# Editing a minibinder against an Alteromonas winged helix-turn-helix protein

A surface rich in arginine and lysine poses a chemical problem for a binder. Its charged groups are well solvated, so covering them costs energy unless they gain new polar partners, while the nonpolar patches between them call for a close fit in shape. The target here, a winged helix-turn-helix domain-containing protein from an unclassified Alteromonas, presented such a surface across its helices, strands and loops.

Target sequence: MNKRTLPRQEQSTPHSIASSTLRDRQKIVEQLRKTKTNTIYFREKLGLISPAPRIKELRERGFVIATTPINARSQDGRLHRNVAEYCLISEPTTSSGECSKG

Starting minibinder, 88 residues: MTIISVSETYDPATDTLTVYFSYRRPGDGIEFPGHEILIDADGNKTNVDSEGYLRDENGRYVRVDDVDATDADLDELYRLADEVRLRR

Co-folded model of the target and the binder:
Amino acid sequence: MNKRTLPRQEQSTPHSIASSTLRDRQKIVEQLRKTKTNTIYFREKLGLISPAPRIKELRERGFVIATTPINARSQDGRLHRNVAEYCLISEPTTSSGECSKG
Amino acid sequence: MTIISVSETYDPATDTLTVYFSYRRPGDGIEFPGHEILIDADGNKTNVDSEGYLRDENGRYVRVDDVDATDADLDELYRLADEVRLRR
Repeated sequence: MNKRTLPRQEQSTPHSIASSTLRDRQKIVEQLRKTKTNTIYFREKLGLISPAPRIKELRERGFVIATTPINARSQDGRLHRNVAEYCLISEPTTSSGECSKG
Repeated sequence: MTIISVSETYDPATDTLTVYFSYRRPGDGIEFPGHEILIDADGNKTNVDSEGYLRDENGRYVRVDDVDATDADLDELYRLADEVRLRR
């Protein structure tokens, strides 16, 4: 079990979180394309620790995401009221390649 | 409180304006990233509960259990949400 994945040390700076937030935003978009999803599900089932800041970033990038308050139970059995459930209404048409080749 | 960002979106299917805030409390440093206030067509406001977070050494959020916005925080957010609604 020696060098597991990286041929060299991490090249990122200790303060940089930019690449992980990008991946988290992509995961949120992929999930919301399938179904509306609440924050507890994002954390507990998808391992996305901070879904609300990522949703804010997506909205800044032109995604239209609606929020509905729901009641949801976390894995520890606690009932949470007014939990945010997100629904993807529309995506920006092009943050990268439009249909470059159709 | 320290407001980090304010934005809003309108959902025509429900005729609802959502105002969302990211803010930090100065005393304990807990952040509430993406706290939402919903405003319906009649002007009634609904709070969507937000969770509090601290940042670890790498700047990643670590959720803090059993932390809610205070009544004073909510009063201020409701006023700010009304200001956002009136300026749109």

All structures and binding effects described here were computed, and none was measured. At each step, a script edited the current lead, meaning the best design so far, and the variant was compared with that lead.

## Step 1: Aspartate 49 to valine

Changing binder aspartate 49 to valine had an essentially neutral predicted effect. Both residues lay against target Asn82 and formed a backbone-to-backbone hydrogen bond with it, which suggested that this loop contact did not require a carboxylate. The pose shifted, bringing binder Ser7 and Tyr20 against target Lys56 at the expense of some packing with target Arg59 and Thr67. The starting design remained the current lead.

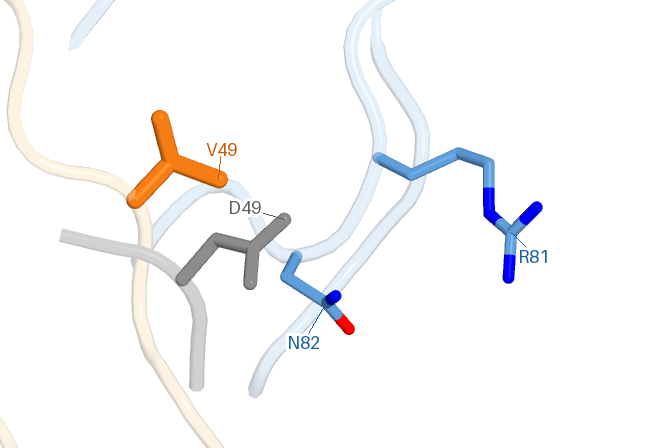
Binder aspartate 49 (old side chain, gray) to valine (new side chain, orange), with target Arg81 and Asn82 in blue. Only one of the repeated predictions is pictured each time, with dashes for its possible hydrogen bonds; only those that persist from model to model count as bonds in the text.

## Step 2: Aspartate 11 to valine and leucine 38 to isoleucine

The variant combining aspartate 11 to valine with leucine 38 to isoleucine ranked better and became the current lead. In the binder's first strand, Asp11 had grazed target Ala66 and Ile89, whereas Val11 made no lasting contact. In the fourth strand, Leu38 had rested on target Pro69, and Ile38 rested on target Thr67 instead. Binder Tyr53 also gained contact with target Ile49.

Both new residues are beta-branched, a shape that generally suits strands, but this step could not separate their contributions.

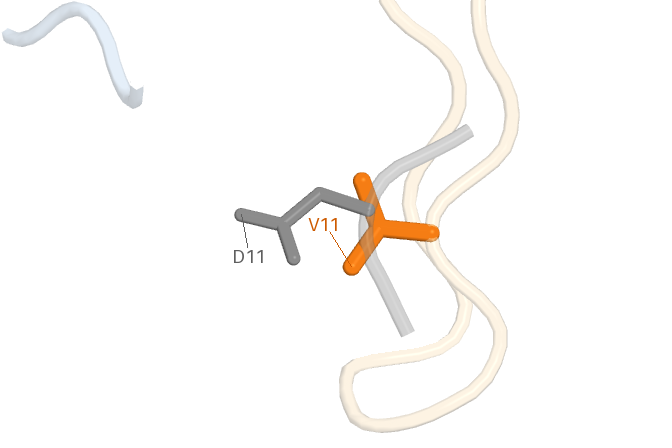
Binder aspartate 11 to valine, with the old binder laid onto the new pose and no target residue near enough to draw.

## Step 3: Proline 33 to leucine

The edit of proline 33 to leucine was computed to be strongly unfavorable and was discarded. Pro33, in a binder loop, had sat against Pro53 in a target helix, and the leucine variant could not be placed reliably. Because leucine is also nonpolar, the missing feature was probably proline's compact shape or its restraint of the backbone.

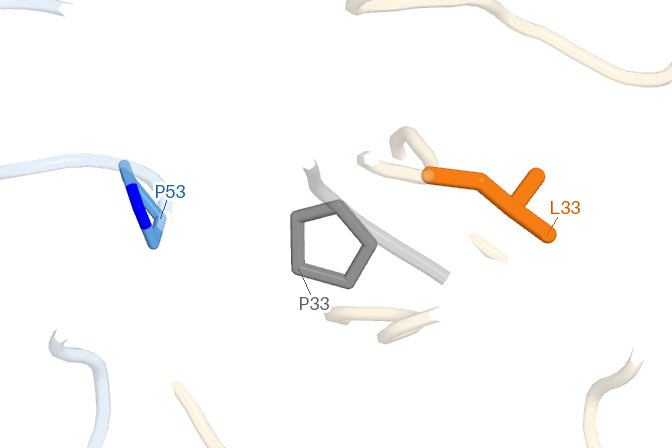
Binder proline 33 to leucine, beside target Pro53.

## Step 4: Glutamate 36 to arginine

Changing glutamate 36 to arginine had a large negative predicted effect. From the binder's fourth strand, Glu36 had formed a salt bridge with target Arg59 while touching and hydrogen bonding to target Thr67. No dependable binding arrangement emerged with arginine, plausibly because an attractive charge pair had become a repulsive one. Glutamate stayed.

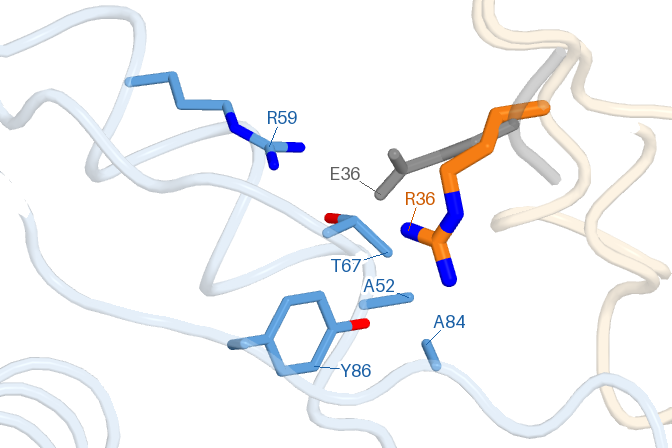
Binder glutamate 36 to arginine, overlaid on the earlier pose, with target Ala52, Arg59, Thr67, Ala84 and Tyr86.

## Step 5: Aspartate 49 to glycine and threonine 70 to serine

Together, aspartate 49 to glycine and threonine 70 to serine ranked worse, and neither was kept. Binder Gly49 preserved the backbone hydrogen bond with target Asn82 but lost the packing that both aspartate and valine had supplied. Binder position 70, also in a loop, had no persistent target contact with either residue. Lost packing or added flexibility at position 49 could explain the result, although the serine could not be excluded.

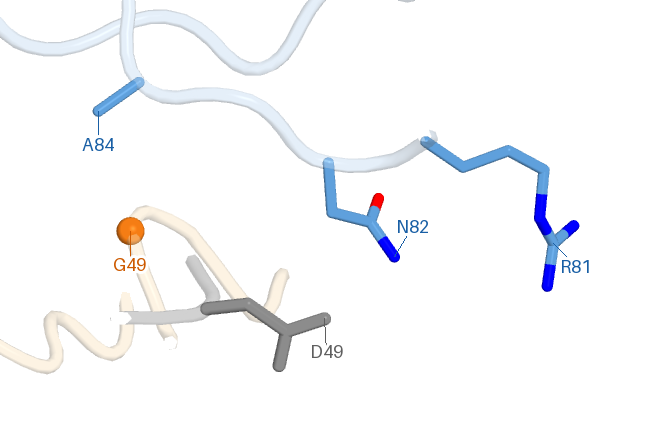
Binder aspartate 49 to glycine, with target Arg81, Asn82 and Ala84.

## Step 6: Isoleucine 38 to glutamate

For isoleucine 38 to glutamate, the predicted effect was strongly negative, and the edit was dropped. Binder Ile38 had leaned on target Thr67, whereas the variant's placement was uncertain. Even on a basic target, a carboxylate needs a nearby partner, and here it may have shed water without finding one.

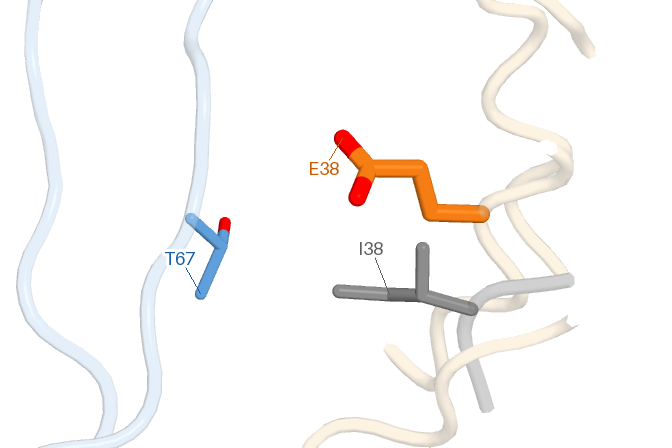
Binder isoleucine 38 to glutamate, beside target Thr67.

## Step 7: Glutamate 51 to lysine

Changing glutamate 51 to lysine was computed to be unfavorable, so the current lead stood. Glu51 had reached from a binder loop to form a salt bridge with target Arg43, and the lysine variant gave no trustworthy pose. As in step 4, the likely cause was a positive charge replacing an arginine's acidic partner, though the penalty was smaller here.

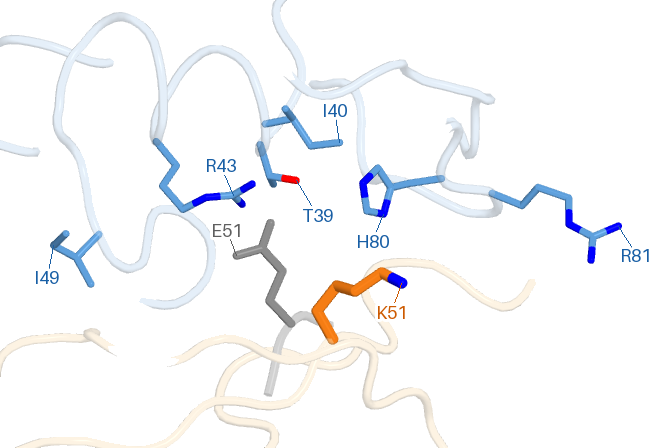
Binder glutamate 51 to lysine, overlaid on the earlier pose, with target Thr39, Ile40, Arg43, Ile49, His80 and Arg81.

## Step 8: Arginine 63 to aspartate

With arginine 63 changed to aspartate, the design ranked far worse and was set aside. Arg63, in the binder's seventh strand, had lain against target Arg43 despite their like charges. An acid might have seemed a natural partner, yet the variant could not be positioned with confidence.

Charge pairing did not explain this result. The short aspartate may have lost packing supplied by the long arginine, or it may have destabilized the strand.

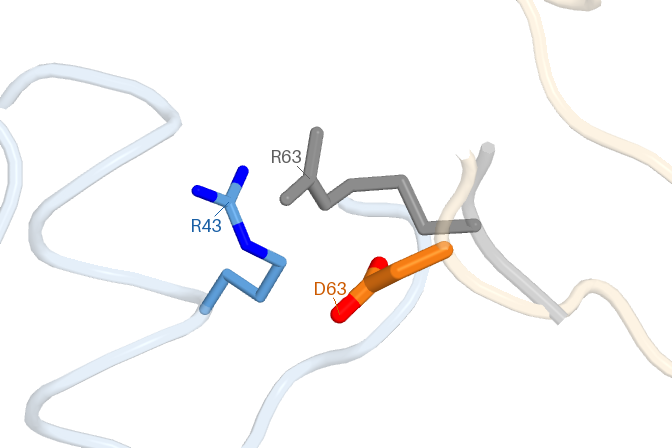
Binder arginine 63 to aspartate, overlaid on the earlier pose, with target Arg43.

## Step 9: Glutamate 36 to valine

The predicted effect of glutamate 36 to valine was negative, and glutamate was again retained. Valine suits a strand, but its side chain could supply neither the salt bridge to target Arg59 nor the hydrogen bond to target Thr67, and the pose was unresolved. The milder penalty compared with arginine was consistent with removing an attraction without adding a repulsion.

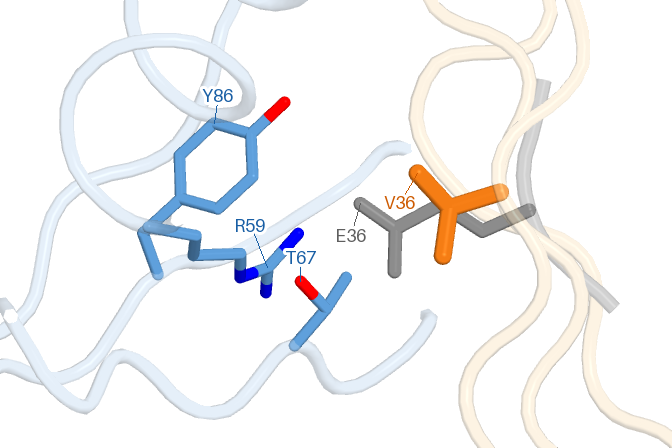
Binder glutamate 36 to valine, overlaid on the earlier pose, with target Arg59, Thr67 and Tyr86.

## Step 10: Threonine 46 to phenylalanine

Threonine 46 to phenylalanine was computed to be highly unfavorable and was not carried forward. Thr46, in the binder's fifth strand, had fitted against target Pro69. With phenylalanine, no reliable complex was predicted, perhaps because the aromatic ring needed more room than this contact allowed.

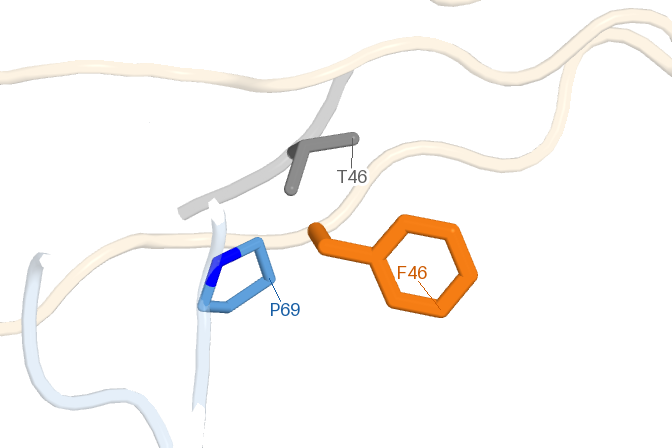
Binder threonine 46 to phenylalanine, beside target Pro69.

## Step 11: Isoleucine 38 to asparagine

The isoleucine 38 to asparagine variant ranked far worse, leaving the current lead unchanged. A defined contact with target Thr67 gave way to an uncertain pose. Since asparagine is neutral, charge alone could not account for both this result and step 6. A preference for nonpolar side chains, such as leucine and isoleucine, offered a common explanation.

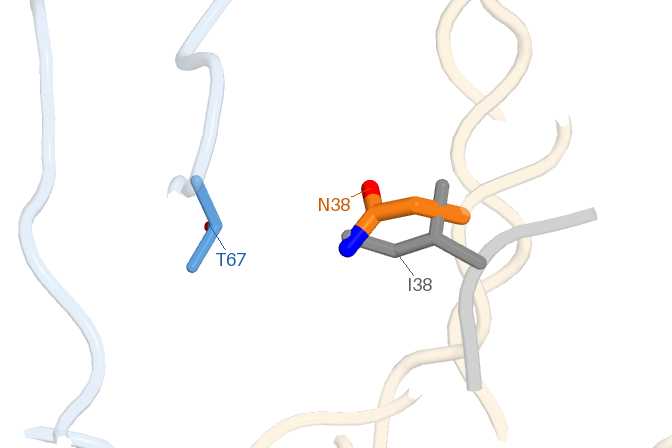
Binder isoleucine 38 to asparagine, beside target Thr67.

## Step 12: Glycine 34 to proline

Changing glycine 34 to proline had a large positive predicted effect, and the variant became the current lead. Binder Gly34 had only brushed target Ala52. Pro34 sat against target Pro53 and made a backbone hydrogen bond to target Ser50.

The pose shifted as well. Binder Ser7, Thr9 and Val48 gained packing with target Lys56, Arg59 and Asn82, respectively, while binder Pro33, Val48 and Asp49 lost theirs with target Pro53, Thr67 and Asn82. Proline probably helped both by adding nonpolar surface and by holding a flexible loop in a suitable shape.

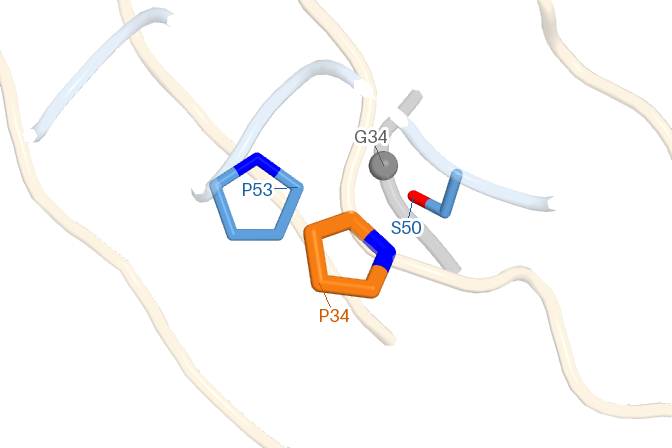
Binder glycine 34 to proline, with the old binder laid onto the new pose, near target Ser50 and Pro53.

## Step 13: Histidine 35 to leucine and isoleucine 38 to glutamine

Pairing histidine 35 to leucine with isoleucine 38 to glutamine was computed to be very unfavorable, and both edits were dropped. In the binder's fourth strand, His35 had made marginal contact with target Ala52, and Ile38 had rested on target Thr67. The variant had no well-defined placement. A polar residue at position 38 fitted the pattern of steps 6 and 11, but the histidine edit might also have contributed.

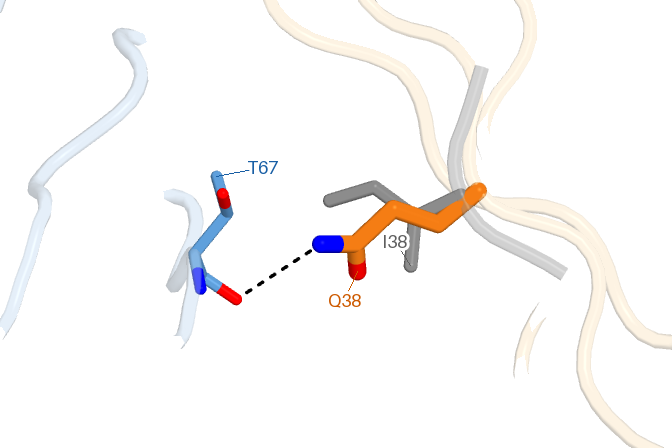
Binder isoleucine 38 to glutamine, beside target Thr67.

## Step 14: Proline 34 to serine and tyrosine 53 to isoleucine

The design carrying proline 34 to serine and tyrosine 53 to isoleucine ranked far worse and was not kept. Binder Ser34 lay against target Ala52, without proline's contacts to target Ser50 and Pro53. In the binder's sixth strand, Tyr53 had hydrogen bonded to target Arg43, whereas Ile53 merely skimmed target Ile49.

The pose moved, and binder Val11 met target Ala66. However, binder Val48 lost target Asn82, and binder Asp49 lost its hydrogen bond and packing with target Thr39. A looser loop, the missing tyrosine, or both could have been responsible.

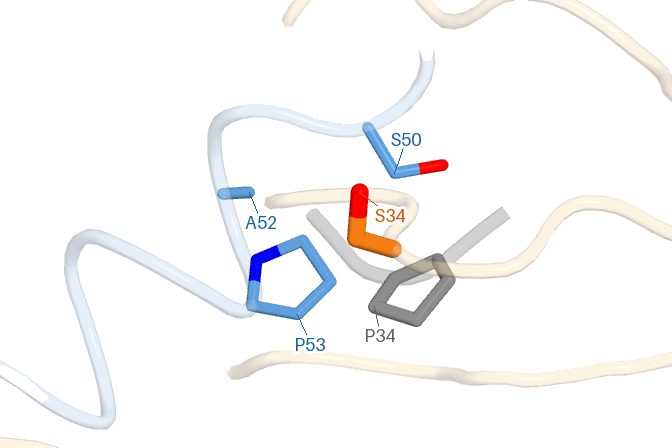
Binder proline 34 to serine, with target Ser50, Ala52 and Pro53.

## Step 15: Valine 11 to aspartate

Returning valine 11 to aspartate was computed to be favorable, and this variant became the current lead. Binder Val11 had by now come to rest against target Arg59, while Asp11 made no stable contact. Elsewhere, binder Val48 gained target Val83, and binder Tyr61 gained target Ile49.

The local contacts did not explain the gain, although longer-range attraction to the basic surface was possible. The result also pointed to Ile38 as the useful edit in step 2, with the caution that the pose had since changed.

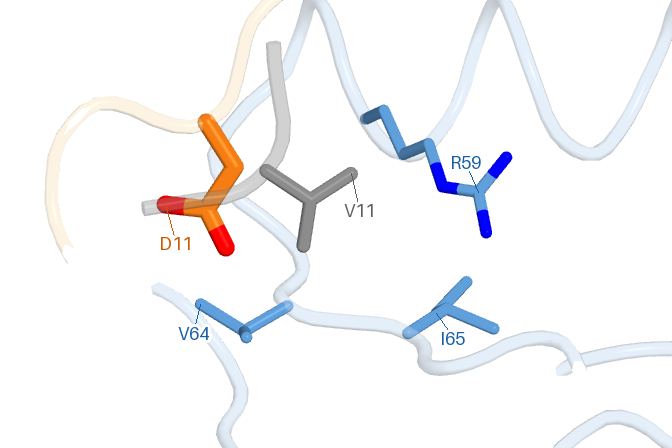
Binder valine 11 to aspartate, with target Arg59, Val64 and Ile65.

## Step 16: Serine 7 to glutamine and aspartate 68 to tyrosine

The joint predicted effect of serine 7 to glutamine and aspartate 68 to tyrosine was strongly negative, so neither was adopted. Ser7, in the binder's first strand, had sat against target Lys56, and Asp68, in a binder loop, had lightly touched target Arg78. The variant could not be placed reliably. Crowding at position 7 and loss of an acid near an arginine were both plausible causes, but neither was isolated.

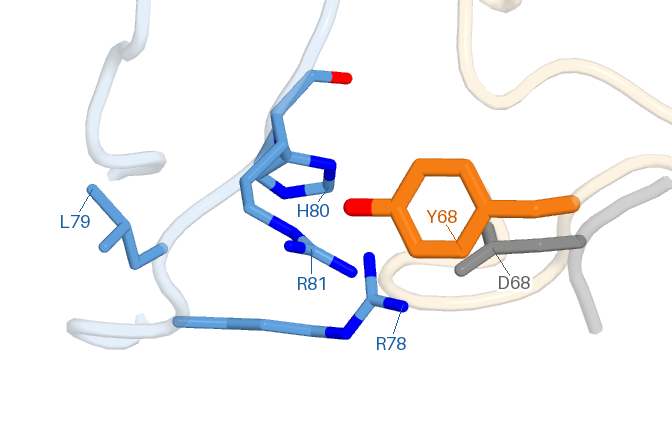
Binder aspartate 68 to tyrosine, overlaid on the earlier pose, with target Arg78, Leu79, His80 and Arg81.

## Step 17: Tyrosine 61 to aspartate

Tyrosine 61 to aspartate ranked far worse, and tyrosine was retained. From the binder's seventh strand, Tyr61 had lain against target Ile49, and without it the predicted pose was unreliable. A small charged group was probably a poor substitute for an aromatic ring beside this nonpolar residue.

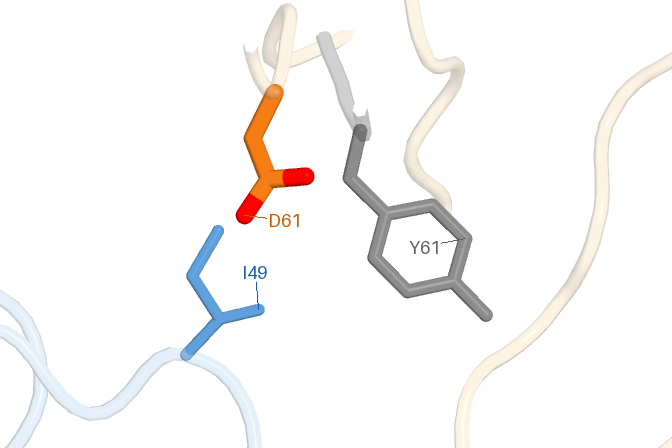
Binder tyrosine 61 to aspartate, overlaid on the earlier pose, with target Ile49.

## The final design and what the predictions favored

The best design was the one from step 15. It ranked far better than the start, had a confidently predicted interface, and differed only by glycine 34 to proline and leucine 38 to isoleucine.

Final sequence: MTIISVSETYDPATDTLTVYFSYRRPGDGIEFPPHEIIIDADGNKTNVDSEGYLRDENGRYVRVDDVDATDADLDELYRLADEVRLRR

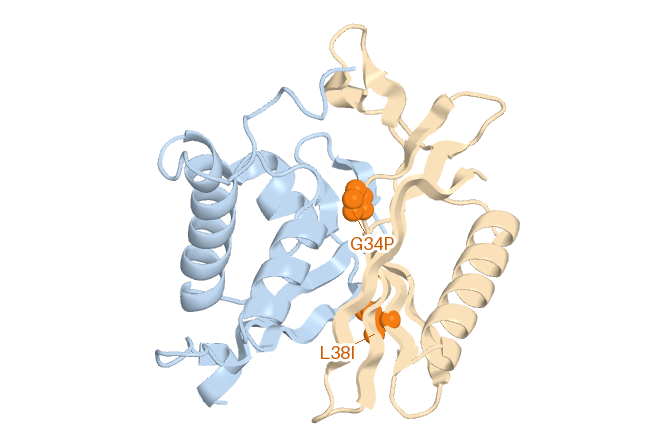
The whole final complex, with the target pale blue, the binder pale orange and the side chains that differ from the start as orange spheres.

The predictions favored acids placed directly opposite target arginines. Binder Glu36 paired with target Arg59 and hydrogen bonded to target Thr67 and Tyr86, while binder Glu51 paired with target Arg43 and hydrogen bonded to target His80.

Against the target's strands, they favored modest, branched side chains: a nonpolar binder Ile38 on target Thr67, and binder Thr46 on target Pro69. Binder Val48, never edited, spanned the same patch. Binder position 49 bonded through its backbone to target Asn82 and, in the starting design, accepted aspartate or valine.

Around target Ile49 and Pro53, they favored rings, with prolines at binder positions 33 and 34 and tyrosine at 61. Binder Tyr53 also touched target Ile49, and binder Ser7, Thr9 and Tyr20 lined the helix bearing target Lys56, although none of these was tested alone.

The predictions argued against removing or reversing the charge at binder positions 36 and 51, placing a polar residue at 38, adding aromatic bulk at 46, or replacing the loop prolines. They also disfavored aspartate at 61 or 63, so even on this basic target, an added acid was no substitute for a side chain that fitted the local surface.